Engineer: The target is a cystatin domain-containing protein from Vibrio: MNKVWLVSLTAIATLAGCSQATQPEKDPASISPMCRTEALAGGWSVSELTPEAQQAVDTLLNQMNTASKLKEVNEIRTQVVNGINYAIEFTLENDEVWHAVVYRNLRGDYMIDSVAQRGKLCP

The starting nanobody, numbered sequentially along its chain, is: QVQLQESGGGLVQPGGSLRLSCAASGSISGYPALGWYRQAPGKQREQVATILSLGNTNYADSVKGRFTISRDNAKNTVYLQMNSLKPEDTAVYYCNARKLRKSLKVEESWGQGTQVTVSS

Co-folded model of the target and the binder:
């Protein structure tokens, strides 16, 4: 019944990822490349409401088939890939916050890259 | 903000057809989302059909295959062709135009509505 066993329990603090799971991500830039505040080549950038971004929003809402109408878009971010990814955070008239990613290929076809999920795009 | 005026409603027998028109006071090409909604007595307003600037359309399940939305940007008019009408299609039909402002908030415009009554 040795200290090794107790050490294993304390090492679990590192393994019990309770420390790891708590990686309290106060800094948005440390959480996700999408949420970084610095401009990076090939990274994500805050976007204006361009006609293309409007189409991404329209594609997303049309495919969500939700009874609640859009109240506002909170943020749009873009990433240049072989095409453009649009990360969109939005609020519906029932005050639910959602986010999704829409992909626009080089031919101009829009498709949902990730289905809409509840919550903010960035913590 | 665009002003919208519906027309073409009326009384029709089951199985009949009507074509609704929505005339806009200005260019509709600046409104990426246009649509028709309806409200029956005692019910909430519901989406019937929408059409996007790139031509994508969406329909309520209850009207798919019977109703067709279209837009004519040159005439600044949105249409709803309604075929095989049923008593449950009885409602006031409203034209709607929506766009995002640069503030990312929705600007929405409604017409005054046109009555459609389907009864024998």
């Amino acid at each position: 019944m040795n200290k090794v066993w107790l050490v294993s329990l304390t090492a679990i603090a590192t393994l019990a990822g309770c420390s790891q799971a708590t990686q309290p991500e106060k800094d948005p830039a440390s959480i996700s490349p999408m949420c970084r505040t610095e401009a990076l080549a090939g990274g994500w950038s805050v976007s204006e409401l361009t006609p293309e971004a409007q189409q991404a929003v329209d594609t997303l809402l049309n495919q969500m088939n939700t009874a609640s109408k859009l109240k506002e878009v909170n943020e749009i971010r873009t990433q240049v890939v072989n095409g453009i990814n649009y990360a969109i955070e939005f609020t519906l008239e029932n005050d639910e916050v959602w986010h999704a990613v829409v992909y626009r290929n080089l031919r101009g076809d829009y498709m949902i890259d990730s289905v809409a999920q509840r919550g903010k795009l960035c913590p | 903000q665009v002003q919208l005026q519906e027309s073409g409603g009326g009384l029709v027998q089951p199985g009949g057809s009507l074509r609704l028109s929505c005339a806009a006071s200005g260019s509709i090409s600046g409104y990426p989302a246009l649509g028709w909604y309806r409200q029956a007595p005692g019910k909430q307003r519901e989406q019937v059909a929408t059409i996007l600037s790139l031509g994508n359309t969406n329909y309520a399940d209850s009207v798919k295959g019977r109703f067709t939305i279209s837009r004519d940007n040159a005439k600044n008019t949105v249409y709803l062709q309604m075929n095989s009408l049923k008593p449950e299609d009885t409602a006031v039909y409203y034209c709607n135009a929506r766009k995002l402002r640069k503030s990312l908030k929705v600007e929405e415009s409604w017409g005054q509505g046109t009555q459609v009554t389907v009864s024998s």

Where does it sit?

Analyst: Against a target helix around Gln54 to Asn62, the following loop and a strand around Val73. All structures and binding effects here are computed and would need experimental confirmation.

Engineer: Does leucine 100 to threonine, in CDR3, give better predicted affinity than the start?

Analyst: No, far poorer. Leu100 rests against target Leu49, Val57, Leu70 and Val73, and the variant has no reliable placement. Threonine is probably too short and polar for that hydrophobic patch.

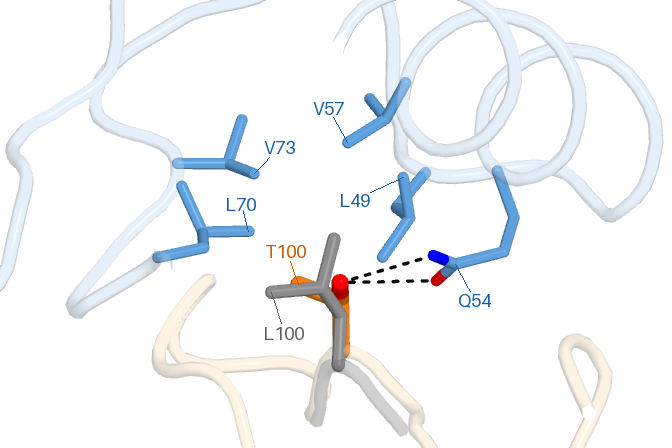
Leucine 100 to threonine near target Leu49, Val57, Leu70 and Val73, with the old side chain gray, the new orange and target residues blue. In every panel, a dashed line is a polar contact in that particular model; the description keeps to bonds found in a majority of the models.

Engineer: If we make leucine 52 to tyrosine, in CDR2, do we lose predicted affinity?

Analyst: No, we gain it. Leu52 touches target Asp58, whereas Tyr52 lies against target Leu61 and Asn62, perhaps because a ring with a hydroxyl suits this partly polar surface. The binder shifts, leaving target Gln54 and Gln55 and reaching Lys69. This becomes the parent, the design that takes the next edit.

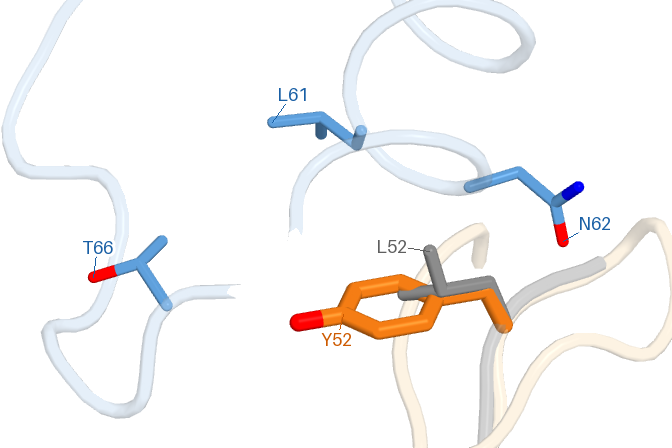
Leucine 52 to tyrosine near target Leu61, Asn62 and Thr66, with the old binder laid onto the new pose.

Engineer: Claim: with arginine 98 to glutamate, in CDR3, variant and parent bind about equally. True or false?

Analyst: False; the variant is predicted to bind better. Arg98 puts a positive charge against target Lys69. Glu98 makes a salt bridge there instead, which probably outweighs its proximity to target Glu93. CDR2 also gains hydrogen bonds to the backbone of target Asn65 and Thr66. The edit carries forward.

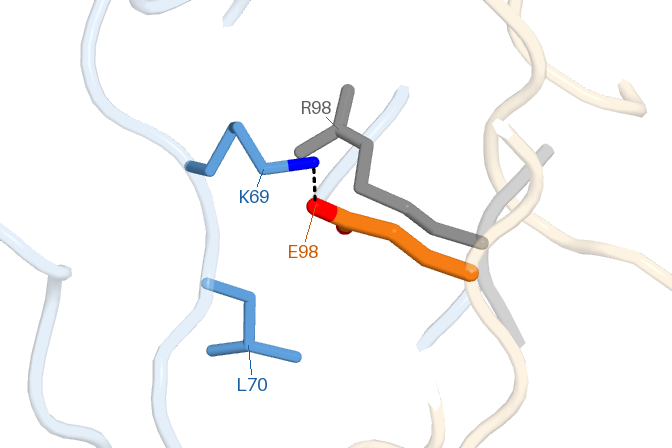
Arginine 98 to glutamate beside target Lys69 and Leu70.

Engineer: How would binding shift with leucine 54 to valine, in CDR2?

Analyst: It would likely weaken sharply. Leu54 lies against target Thr59 and Asn62, and the variant finds no convincing pose. The shorter valine may not reach across the helix surface.

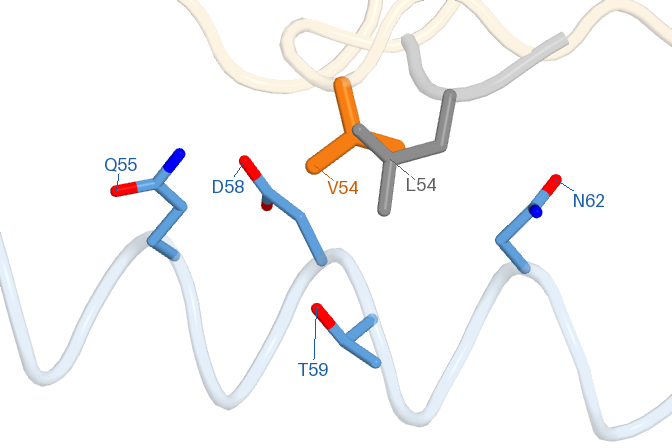
Leucine 54 to valine near target Asp58, Thr59 and Asn62.

Engineer: So if I introduce tyrosine 52 to leucine, threonine 57 to proline and leucine 104 to arginine, does binding go down?

Analyst: Yes, it is predicted to drop steeply, with no dependable pose. In CDR2, Tyr52's gain is undone, and proline may disturb the backbone hydrogen bond from Thr57 to target Asn65. In CDR3, a charge replaces Leu104 against target Leu49 and Val73. No single edit can be blamed.

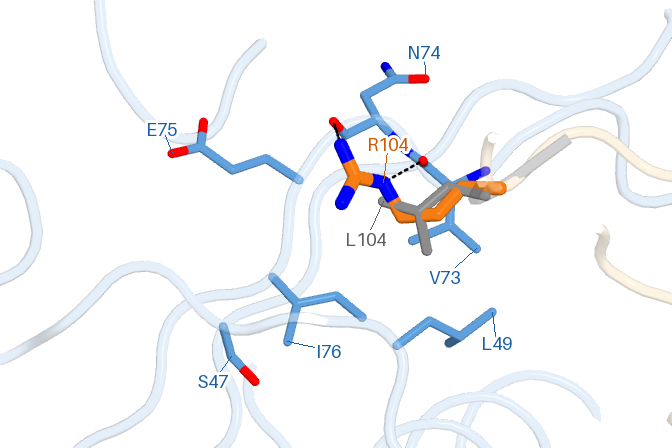
Leucine 104 to arginine near target Leu49, Val73 and Ile76.

Engineer: Does leucine 104 to glycine give better predicted affinity than the parent?

Analyst: No, poorer. The backbone hydrogen bond to target Val73 survives, but the side-chain contact with target Leu49 and Val73 disappears, and CDR2 loses some hydrogen bonds. Binder Val106 gains a backbone bond to target Lys71, apparently too little to compensate.

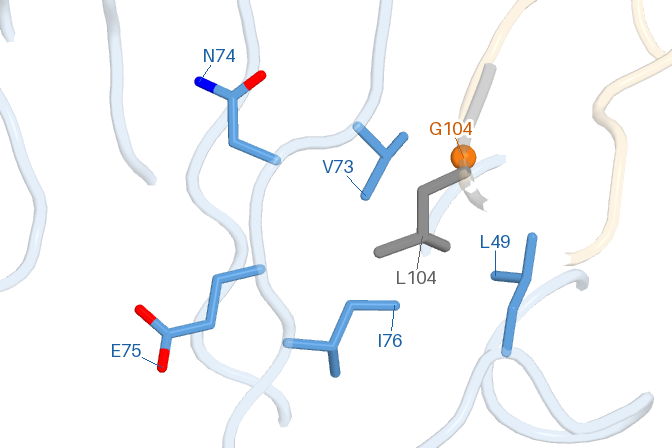
Leucine 104 to glycine near target Leu49, Val73 and Ile76.

Engineer: If we make proline 32 to isoleucine, in CDR1, do we lose predicted affinity?

Analyst: No, we gain it. Pro32 only grazes target Gln54, Asp58 and Leu61, while Ile32 settles against Leu61, plausibly adding hydrophobic burial. Hydrogen bonds rearrange, appearing at target Asp58 and Lys69 while some to Asn65 and Thr66 go. This is the new parent.

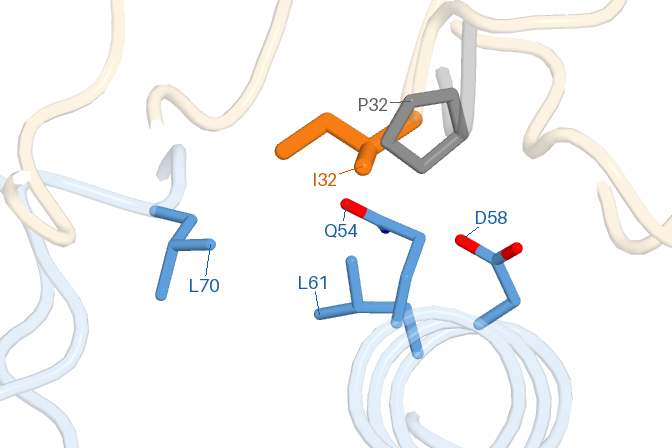
Proline 32 to isoleucine near target Asp58, Leu61 and Leu70.

Engineer: Claim: with leucine 54 to serine, leucine 104 to aspartate and valine 106 to threonine, binding stays about equal. True or false?

Analyst: False; predicted binding is far worse, and the placement is uncertain. Leu54 covers the target helix, Leu104 meets target Leu49 and Val73, and Val106 meets target Leu70 and Lys71. Making them all polar probably sacrifices burial, though their shares can't be separated.

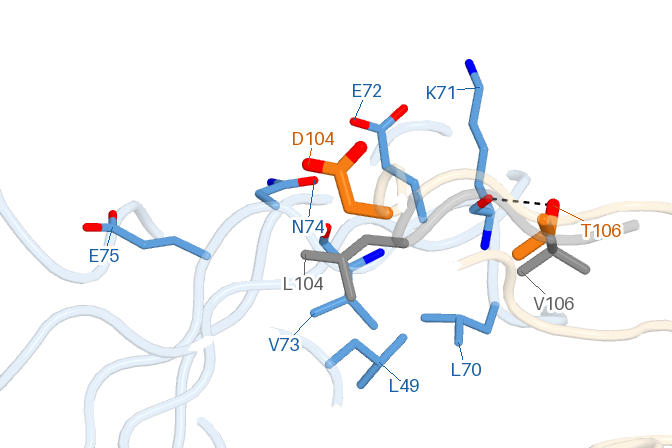
Leucine 104 to aspartate and valine 106 to threonine near target Leu49, Leu70, Lys71 and Val73.

Engineer: How would binding shift with asparagine 96 to glutamate, glutamate 98 to proline and lysine 105 to arginine, all in CDR3?

Analyst: It would probably strengthen, so they all carry forward. Glu96, like Asn96, only brushes target Lys69. Pro98 gives up the salt bridge to that lysine, and Arg105 keeps Lys105's bridge to target Glu72. Binder Ile32 now also reaches target Leu70. The contacts don't clearly explain the gain or credit any one edit, but the bridge from position 98 appears dispensable here.

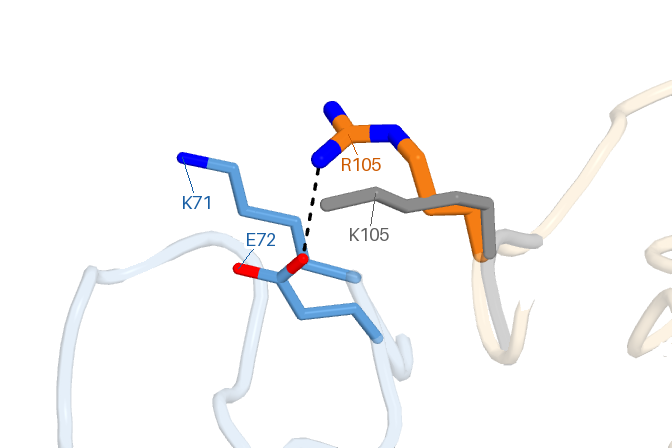
Lysine 105 to arginine beside target Lys71 and Glu72.

Engineer: So if I introduce isoleucine 32 to leucine, leucine 100 to valine and valine 106 to alanine, does binding go down?

Analyst: Yes, the prediction falls heavily, and no pose is trustworthy. In the parent these residues cover target Leu49, Val57, Leu61, Leu70 and Val73. The replacements are all hydrophobic, so their combined change in size and shape is the likely trouble.

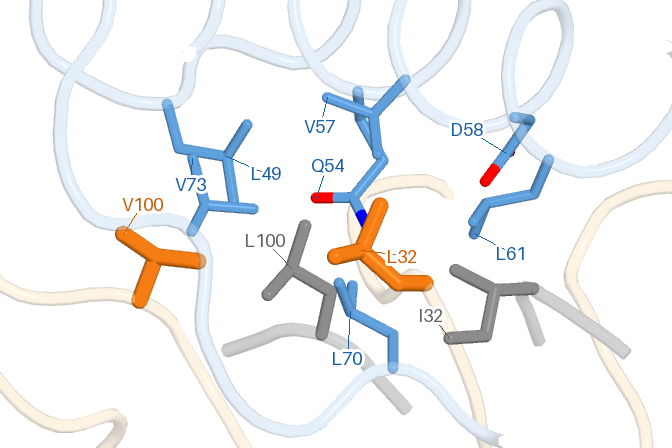
Isoleucine 32 to leucine and leucine 100 to valine near target Leu49, Val57, Leu61, Leu70 and Val73.

Engineer: Does leucine 100 to arginine give better predicted affinity than the parent?

Analyst: No, far poorer, with no settled pose. Leu100's partners, target Leu49, Val57 and Val73, offer nothing to balance a charge. Taken with threonine and valine, this suggests the patch needs both leucine's reach and its nonpolar character.

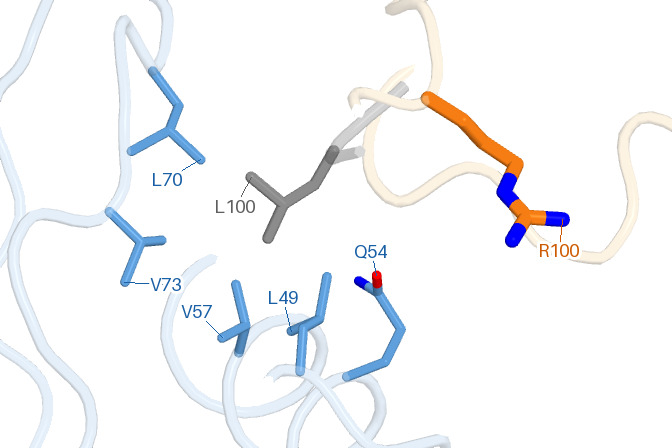
Leucine 100 to arginine near target Leu49, Val57 and Val73, with the variant laid onto the earlier pose.

Engineer: If we make leucine 104 to isoleucine, do we lose predicted affinity?

Analyst: Yes, it falls a long way, and the variant can't be placed reliably. Isoleucine matches leucine's size but branches nearer the backbone, which might spoil the fit against target Leu49 and Val73 or the backbone bond to Val73.

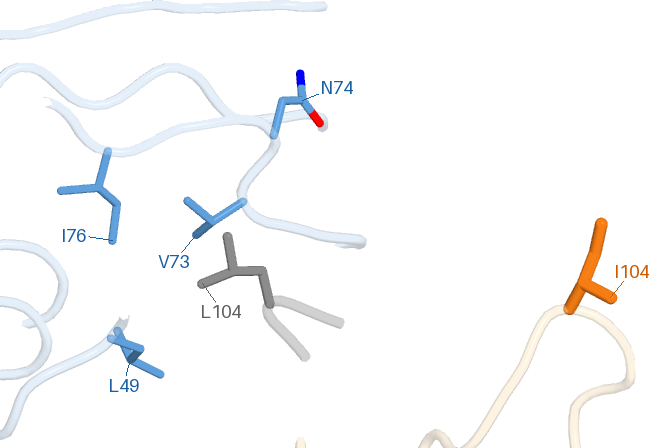
Leucine 104 to isoleucine near target Leu49 and Val73, with the variant laid onto the earlier pose.

Engineer: Claim: with glycine 30 to asparagine, isoleucine 32 to phenylalanine and glutamate 108 to aspartate, binding stays about equal. True or false?

Analyst: False; the variant is predicted to bind far worse and lacks a credible pose. Gly30, in CDR1, has no lasting target contact. Phenylalanine may crowd target Leu61 and Leu70, where Ile32 sits, and the shorter aspartate may miss the salt bridge from CDR3's Glu108 to target Lys69. The cause isn't isolated.

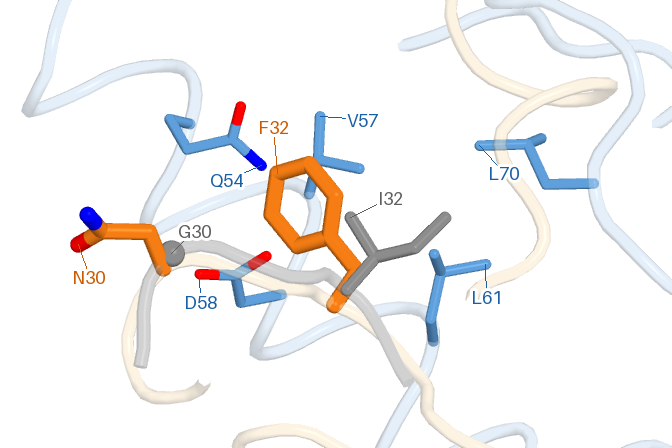
Isoleucine 32 to phenylalanine and glycine 30 to asparagine near target Asp58, Leu61 and Leu70, with the variant laid onto the earlier pose.

Engineer: How would binding shift with leucine 104 to glutamine?

Analyst: It would likely weaken greatly, leaving the pose in doubt. A polar amide replaces the leucine against target Leu49 and Val73. Since glycine costs less on an earlier parent, an ill-suited side chain here may be worse than none.

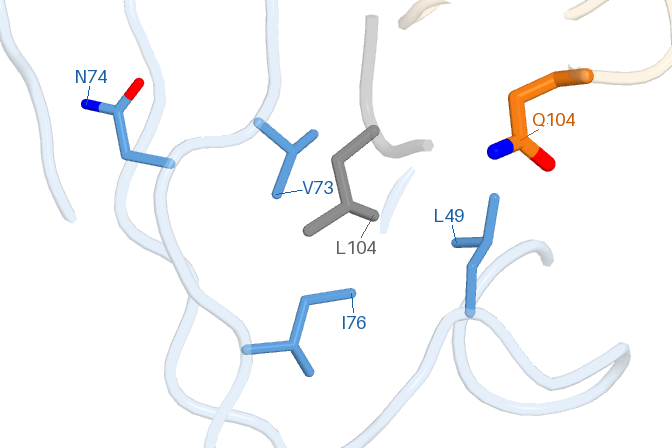
Leucine 104 to glutamine near target Leu49 and Val73, with the variant laid onto the earlier pose.

Engineer: So if I introduce glycine 55 to serine, in CDR2, does binding go down?

Analyst: Yes, it is predicted to drop. The backbone hydrogen bond to target Asn62 remains, but binder Asn56 loses contact with target Asn65. Glycine may permit a loop shape that serine strains.

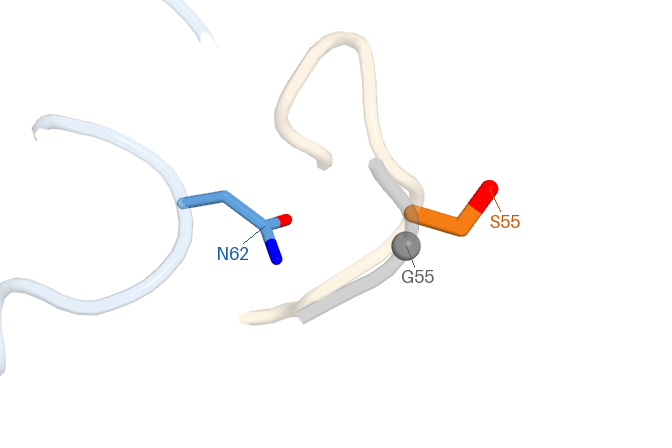
Glycine 55 to serine beside target Asn62.

Engineer: Which design comes out best?

Analyst: The parent carrying Ile32, Tyr52, Glu96, Pro98 and Arg105. It is predicted to bind far better than the start, with a confidently modelled interface: QVQLQESGGGLVQPGGSLRLSCAASGSISGYIALGWYRQAPGKQREQVATIYSLGNTNYADSVKGRFTISRDNAKNTVYLQMNSLKPEDTAVYYCEAPKLRKSLRVEESWGQGTQVTVSS

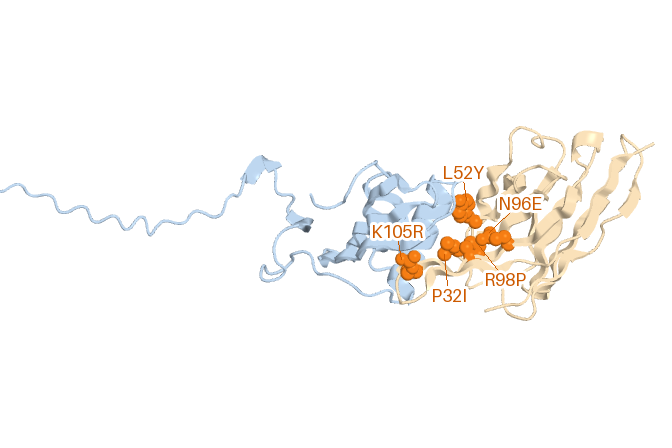
The final complex, with the target pale blue, the binder pale orange and side chains that differ from the start as orange spheres.

Engineer: What does this target want from a binder?

Analyst: The predictions favor leucines at binder positions 100 and 104 over the patch around target Leu49 and Val73, with Ile32 and Val106 extending the hydrophobic cover to target Leu61 and Leu70. CDR3 pairs its backbone with target Lys71 and Val73, while Arg105 and Glu108 offer opposite charges to target Glu72 and Lys69. In CDR2, they favor an aromatic Tyr52, a full-length Leu54 and Gly55, in a loop that hydrogen-bonds to target Asn62, Asn65 and Thr66.

They disfavor a positive charge at binder position 98, facing target Lys69, and polar, charged or shorter replacements for the interface leucines. At position 104, even isoleucine is predicted to be a poor substitute.